# Fitting a minibinder to the strands of a DUF971 protein

An arginine juts from one strand of our target, a DUF971 family protein from Candidatus Kryptonia. Our starting binder, a helical protein of 90 residues, rests its tail against that arginine and lays its last helix across the neighboring strands.

Target sequence: MLCPTKIERVNDKLKFTWNDGYESVLSLKFLRDNCPCAVCSAERDESSLIKLPVSGQYEIKEINLVGNYGIQITWGDGHNTGIYDFEYLRNLKEE

Starting binder: GLSEAERRKREARRVLRRAVKAYKEDPEAGRAALRQDPDAFYRIETMEDLMEVMEEAFEELGEDAEKAFSPEERSRIGSEMLFLWVNRGQ

The two are predicted to dock like this:
């Protein structure tokens, strides 16, 4: 089962080292904008909505392991409803 | 090598045990104790080793630590350690 062996904050990004040797780098902004929770997912599907910035929304306040399959990130604005499973994180691509 | 990795885990367990004892008295003291030597955690090479550090530190503290902390409280302490580990170098 693919999972990270290392998760490291580098400036405004998280670097994931995976147990197959692959590395991926995702910005905090990208991770927040791609939060997998139902509300965030629905909002992405609504292309015309204007979203005002919220202080701290791109800052990590807390990280929890969820079982052996993912992480929950609590953002600085308090948002914490997304569980980023490792399969999801592995398939996320930021150019 | 492996001997260096084992030394890093032993140091991290020592710092974590001290912090857990401080958490028992006061959550702010516990958080401060974790942050007193954050390098002890950031030098752990893998997530598996970090999880082992947490498990072994609680085992070394024994029944008193298991009785003093609910699973949720232990998860909270683990979260603080994981946060420090992820944010190394920042």
């Amino acid at each position: 089962m693919l999972c990270p062996t290392k998760i490291e904050r580098v400036n405004d990004k998280l670097k994931f080292t995976w147990n197959d040797g692959y590395e991926s780098v995702l910005s905090l902004k990208f991770l927040r904008d791609n939060c997998p929770c139902a509300v965030c997912s629905a909002e992405r599907d609504e292309s015309s909505l204007i979203k005002l910035p919220v202080s701290g929304q791109y800052e990590i306040k807390e990280i929890n392991l969820v079982g052996n399959y993912g992480i929950q990130i609590t953002w600085g604005d308090g948002h914490n409803t997304g569980i980023y499973d490792f399969e999801y994180l592995r398939n996320l691509k930021e150019e | 090598g492996l001997s260096e990795a084992e030394r890093r885990k032993r140091e991290a367990r020592r710092v974590l045990r001290r912090a857990v004892k401080a958490y028992k008295e006061d959550p702010e003291a516990g958080r401060a104790a974790l942050r007193q030597d954050p390098d002890a955690f950031y030098r752990i090479e893998t997530m598996e080793d970090l999880m082992e550090v947490m498990e072994e530190a609680f085992e070394e503290l024994g029944e008193d630590a298991e009785k003093a902390f609910s699973p949720e409280e232990r998860s909270r302490i683990g979260s603080e350690m994981l946060f420090l580990w992820v944010n190394r170098g920042q």

All structures and binding outcomes here are computed predictions, not bench measurements. Each design makes replacements in the reference, the best binder so far. Replaced residues always belong to the binder, and the residues they touch belong to the target.

## 1. Positions 47, 85 and 86

Consider phenylalanine in place of Met47, Trp85 and Val86. Met47 packs against the target's Pro4 and Leu65, Trp85 against Lys6, and Val86 against Ile7 and Ile63. Does predicted binding rise, fall or hold?

Result: It falls sharply, with no reliable model of the complex. Rigid rings may fit poorly where flexible methionine and compact valine sit.

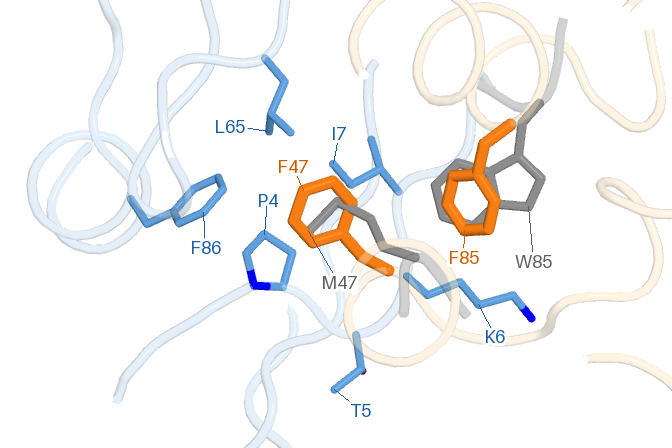
Phenylalanine in place of Met47 and Trp85 near target Pro4, Lys6 and Leu65, with old side chains gray, new ones orange and target residues blue. Throughout, dashed lines are the polar contacts of just the one model drawn; only those that persist from model to model count as bonds in the text.

## 2. Position 46

Thr46, in a loop, rests on the target's Thr5. Is a design with glycine in its place predicted to outperform the reference?

Result: No, it underperforms, and its placement is uncertain. Glycine removes the packing side chain and probably loosens the loop before Met47, whose backbone hydrogen-bonds to Thr5.

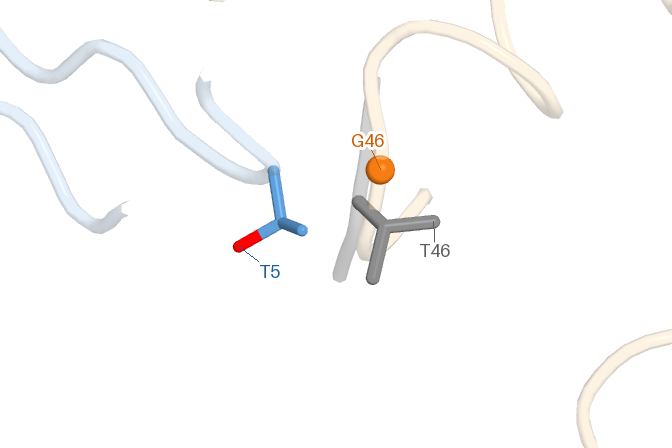
Glycine in place of Thr46, beside target Thr5.

## 3. Positions 45, 86 and 90

Glu45 grazes the target's Thr5 and Lys6, Val86 covers Ile7 and Ile63, and Gln90 leans on Arg9. Should we expect a boost from tryptophan, glutamine and asparagine in their respective places?

Result: No, expect a steep decline, with no dependable pose. A polar glutamine against two isoleucines is one plausible cause.

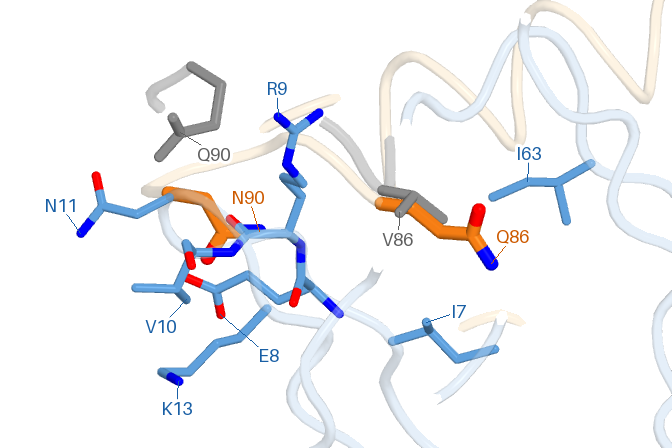
Glutamine in place of Val86 and asparagine in place of Gln90, overlaid on the reference pose near target Ile7, Arg9 and Ile63.

## 4. Positions 51, 82 and 83

Met51 touches the target's Leu65, Leu82 spans Ile63 to Leu65, and Phe83 lies on Ile60 and Lys61. Do phenylalanine at 51, lysine at 82 and methionine at 83 enhance predicted affinity?

Result: No, it is greatly diminished, and the model settles on no clear arrangement. Lysine may be costly because it brings charge to a greasy patch.

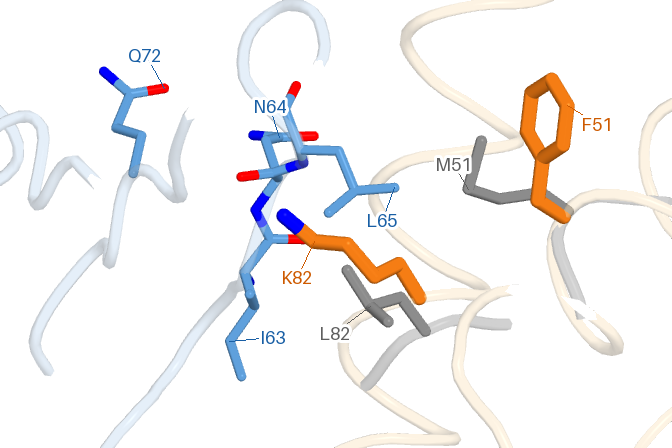
Lysine in place of Leu82 and phenylalanine in place of Met51, overlaid on the reference pose near target Ile63 and Leu65.

## 5. Position 80

Glu80, on the last helix, makes no lasting target contact. Is predicted binding better with arginine in its place, or not?

Result: Better, yes, and this becomes the reference. Arg80 only brushes the target's Lys61, but Arg88 and Gln90 gain hydrogen bonds to the backbone of Ile7 and Arg9, and Val86 now packs on Arg9. Reversing the charge near the target's Glu62 may help seat the helix.

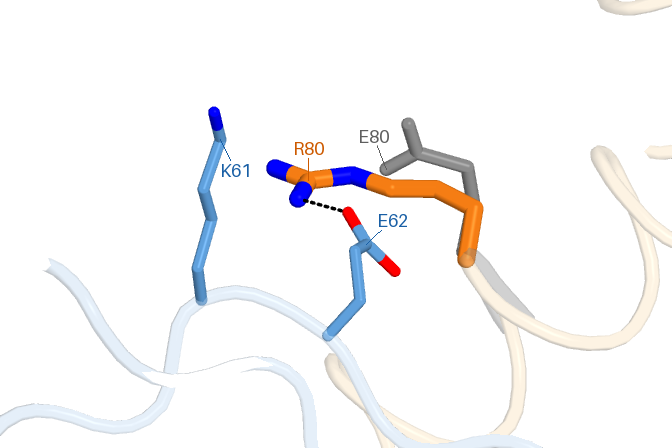
Arginine in place of Glu80, near target Lys61 and Glu62.

## 6. Positions 47, 54, 82 and 89

Consider phenylalanine in place of Met47 and Met54, methionine in place of Leu82, and alanine in place of Gly89. Met47 and Leu82 both touch the target's Leu65, while the others lack steady contacts. Does predicted binding rise, fall or hold?

Result: It falls a long way, leaving no trustworthy pose. Phe47 again appears in a losing design, though never on its own.

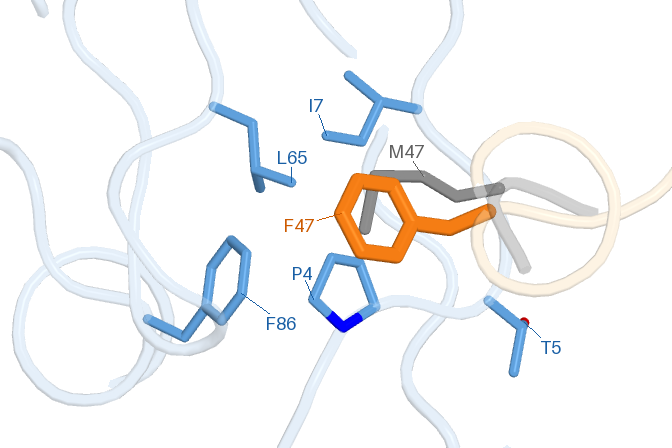
Phenylalanine in place of Met47, near target Pro4, Thr5 and Leu65.

## 7. Positions 82, 86 and 88

Leu82 and Val86 share the target's Ile63, and Arg88 forms a salt bridge with Glu8. Is a design with tyrosine at 82, threonine at 86 and lysine at 88 predicted to outperform the reference?

Result: No, it underperforms badly and cannot be placed with confidence. Both new hydroxyls may land on a surface that prefers hydrocarbon.

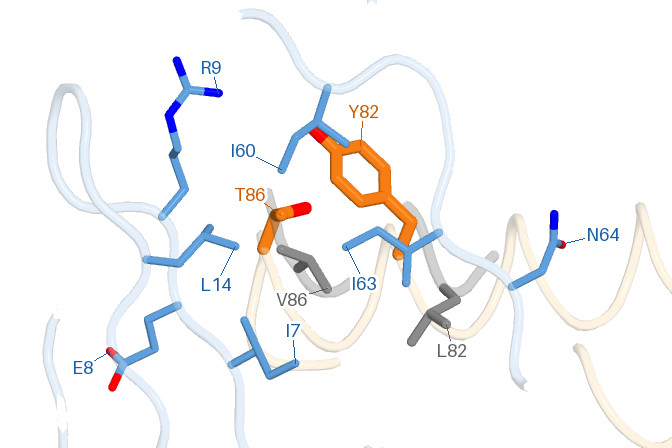
Threonine in place of Val86 and tyrosine in place of Leu82, near target Ile7 and Ile63.

## 8. Positions 45, 79 and 80

Ser79 hydrogen-bonds to the target's Glu62 and Asn64, while Glu45 and Arg80 make only glancing contacts. Should we expect a boost from aspartate in place of Glu45 and Ser79, with leucine in place of Arg80?

Result: No, expect a large decline, with no settled pose. Asp79 could repel Glu62, and the helpful Arg80 is gone too.

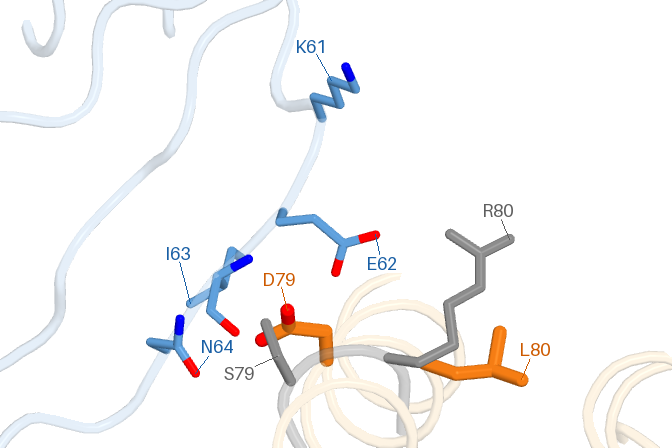
Aspartate in place of Ser79 and leucine in place of Arg80, overlaid on the reference pose near target Lys61, Glu62 and Asn64.

## 9. Positions 79, 82 and 88

Ser79 meets the target's Glu62 and Asn64, Leu82 meets Ile63 and Leu65, and Arg88 pairs with Glu8. Do leucine at 79, aspartate at 82 and lysine at 88 enhance predicted affinity?

Result: No, it is much diminished, and no convincing complex emerges. Leucine cannot supply serine's side-chain hydrogen bonds, and aspartate probably suits the hydrophobic patch poorly.

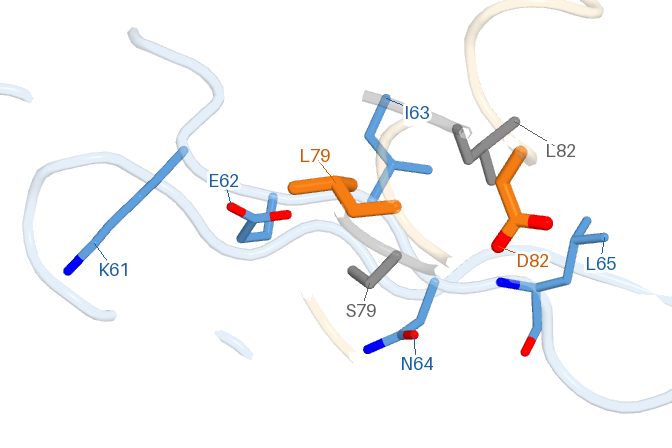
Leucine in place of Ser79 and aspartate in place of Leu82, overlaid on the reference pose along target Glu62 to Leu65.

## 10. Positions 45, 47, 83 and 87

Glu45 skims the target's Thr5, Met47 contacts Pro4 and Leu65, Phe83 covers Ile60 and Lys61, and Asn87 hydrogen-bonds to Arg9. Is predicted binding better with tyrosine, glutamine, isoleucine and aspartate in their respective places, or not?

Result: It is far worse, with no reliable pose. Weaker hydrophobic packing at 47 and 83 could contribute.

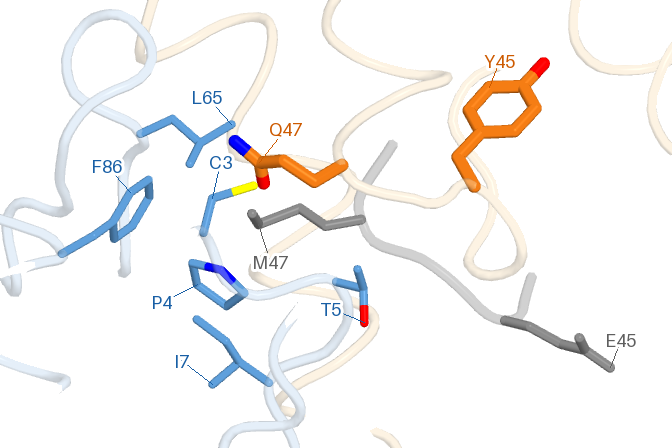
Glutamine in place of Met47 and tyrosine in place of Glu45, near target Pro4, Thr5 and Leu65.

## 11. Position 88

Consider lysine in place of Arg88 alone. The arginine pairs with the target's Glu8 and hydrogen-bonds to the backbone of Ile7. Does predicted binding rise, fall or hold?

Result: It falls. Lysine keeps the salt bridge but loses the backbone bond, and its charge sits close to the target's Lys6. Arginine's broad, forked tip seems better able to serve both partners.

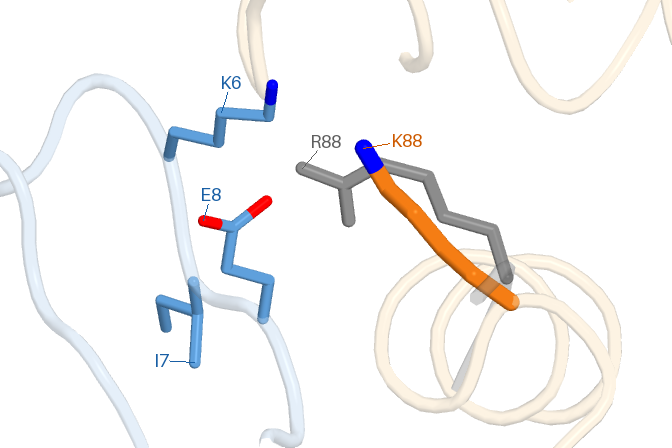
Lysine in place of Arg88, beside target Lys6, Ile7 and Glu8.

## 12. Positions 51, 80 and 87

Met51 packs against the target's Leu65, Arg80 brushes Lys61, and Asn87 bonds to Arg9. Is a design with leucine at 51, lysine at 80 and arginine at 87 predicted to outperform the reference?

Result: No, it trails far behind, its position unresolved. Repulsion between Arg87 and the target's Arg9 is one possible reason.

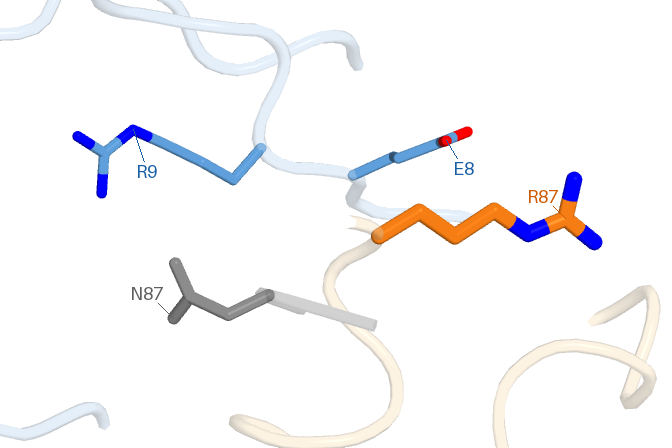
Arginine in place of Asn87, overlaid on the reference pose near target Glu8 and Arg9.

## 13. Positions 45, 75 and 90

Glu45 grazes the target's Thr5 and Lys6, Ser75 grazes Asn64, and Gln90 bonds to the backbone of Arg9. Should we expect a boost from arginine, asparagine and methionine in their respective places?

Result: No, expect a severe decline, without a credible pose. Arg45 may repel Lys6, and methionine lacks glutamine's hydrogen-bonding amide.

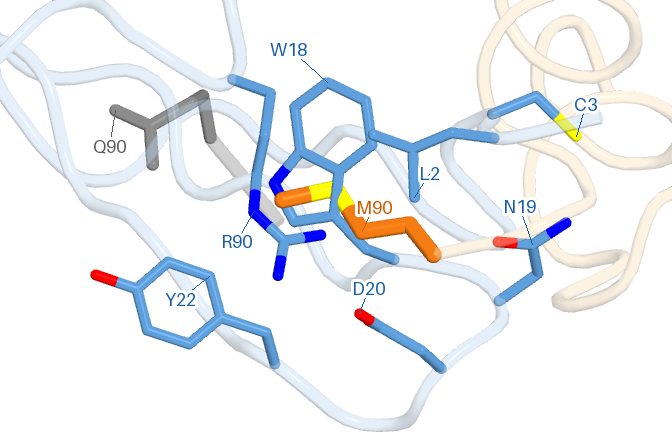
Methionine in place of Gln90, overlaid on the reference pose, with target Leu2, Cys3 and Trp18 among the residues drawn.

## 14. Positions 26, 38, 43 and 48

This design has serine in place of Asp26, lysine in place of Pro38, and glutamine in place of Arg43 and Glu48. None of the four holds a steady target contact. Is predicted affinity enhanced?

Result: Yes, enhanced, and all four carry forward in the new reference. They still make no steady contacts, so the interface does not explain the gain. The binder's own fold or overall charge may benefit.

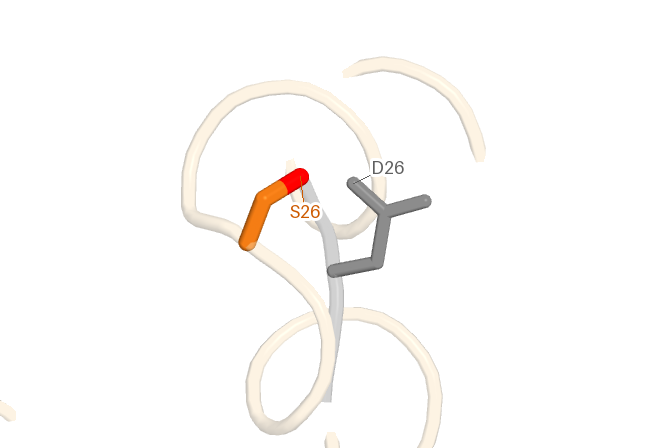
Serine in place of Asp26, with no target residue close enough to draw.

## 15. Positions 79, 80 and 83

Ser79 bonds to the target's Asn64, Arg80 brushes Lys61, and Phe83 packs on Ile60 and Lys61. Is predicted binding better with arginine at 79, asparagine at 80 and leucine at 83, or not?

Result: It is worse. Arg79 gains a salt bridge with Glu62 but drops the Asn64 hydrogen bond, Asn80 loses touch, and Leu83 hardly reaches the target. Those losses apparently outweigh the new charge pair.

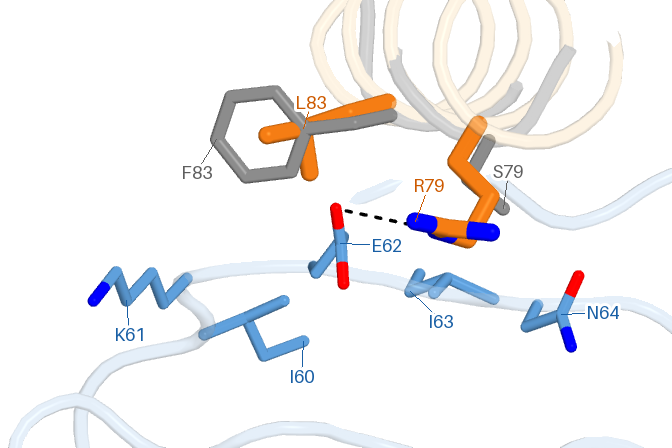
Arginine in place of Ser79 and leucine in place of Phe83, along target Ile60 to Asn64.

## 16. Position 83

Consider tyrosine in place of Phe83, the ring against the target's Ile60 and Lys61. Does predicted binding rise, fall or hold?

Result: It holds, and the reference stays. Tyrosine keeps the same contacts, while the binder's Thr46 regains its packing on Thr5. The ring seems to do the work, with the hydroxyl merely tolerated.

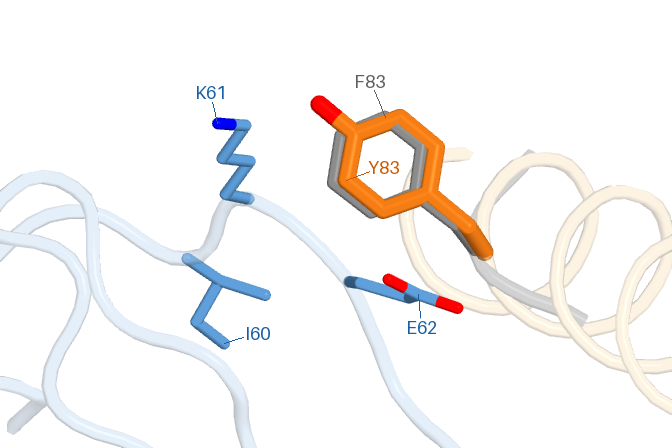
Tyrosine in place of Phe83, near target Ile60, Lys61 and Glu62.

## 17. Positions 39, 83 and 89

Here glutamate stands in place of Asp39, tyrosine in place of Phe83, and asparagine in place of Gly89. Only Phe83 has steady target contacts, with Ile60 and Lys61. Is this design predicted to outperform the reference?

Result: Yes, it outperforms and becomes the reference. Asn89 hydrogen-bonds to the target's Glu8, although Val86 stops packing there, and Glu39 makes no steady contact. Since tyrosine alone is neutral, the new bond is an appealing explanation, but no design isolates it.

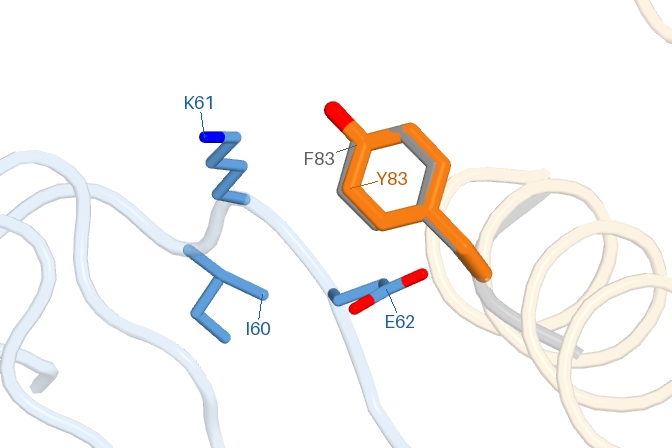
Tyrosine in place of Phe83 in this design, beside target Ile60 and Lys61.

## 18. Position 85

Trp85 lies against the target's Lys6. Should we expect a boost from tyrosine in its place?

Result: No, expect a decline. Tyrosine scarcely reaches Lys6, and Ser79 loses its bond to the backbone of Ile63, despite new contacts from the binder's Met47 and Gln48. Tryptophan's larger ring probably covers the lysine's long chain better.

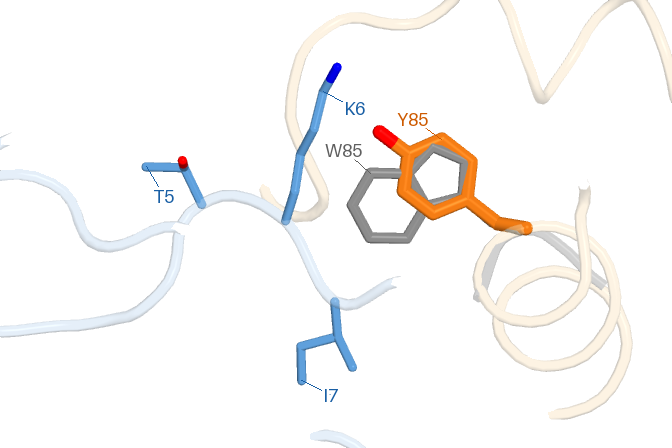
Tyrosine in place of Trp85, near target Thr5, Lys6 and Ile7.

## What this target wants

Design 17 is the best overall, predicted to bind far better than the start and with a confidently modelled interface. It carries Ser26, Lys38, Glu39, Gln43, Gln48, Arg80, Tyr83 and Asn89.

Final binder: GLSEAERRKREARRVLRRAVKAYKESPEAGRAALRQDKEAFYQIETMQDLMEVMEEAFEELGEDAEKAFSPEERSRIGSRMLYLWVNRNQ

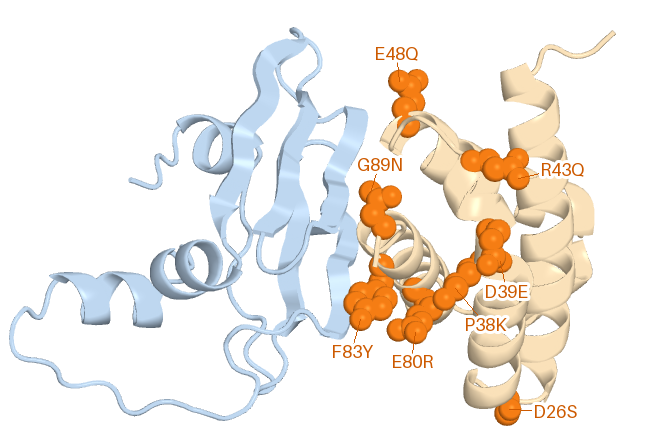
The final complex, with the target pale blue, the binder pale orange and side chains that differ from the start as orange spheres.

The predictions favor a hydrophobic center: the binder's Met47, Met51, Leu82 and Val86 against the target's Pro4, Ile7, Ile63 and Leu65. Backbone hydrogen bonds from Met47 to Thr5 and from Val86 to Arg9 secure it. The evidence for these side chains comes from grouped replacements, so their individual shares are uncertain.

Around that center, the models favor threonine at 46 for the target's Thr5, tryptophan at 85 for Lys6, and phenylalanine or tyrosine at 83 for Ile60 and Lys61. Serine at 79 suits Asn64, and arginine beats glutamate at 80. In the tail, Asn87, Arg88, Asn89 and Gln90 supply polar partners for the target's Ile7 backbone, Glu8 and Arg9.

The predictions argue against glycine at 46, a smaller ring at 85 and lysine at 88. More tentatively, they disfavor charged, polar or bulky aromatic replacements in the hydrophobic center, and like charges facing the target's Arg9 or Glu62.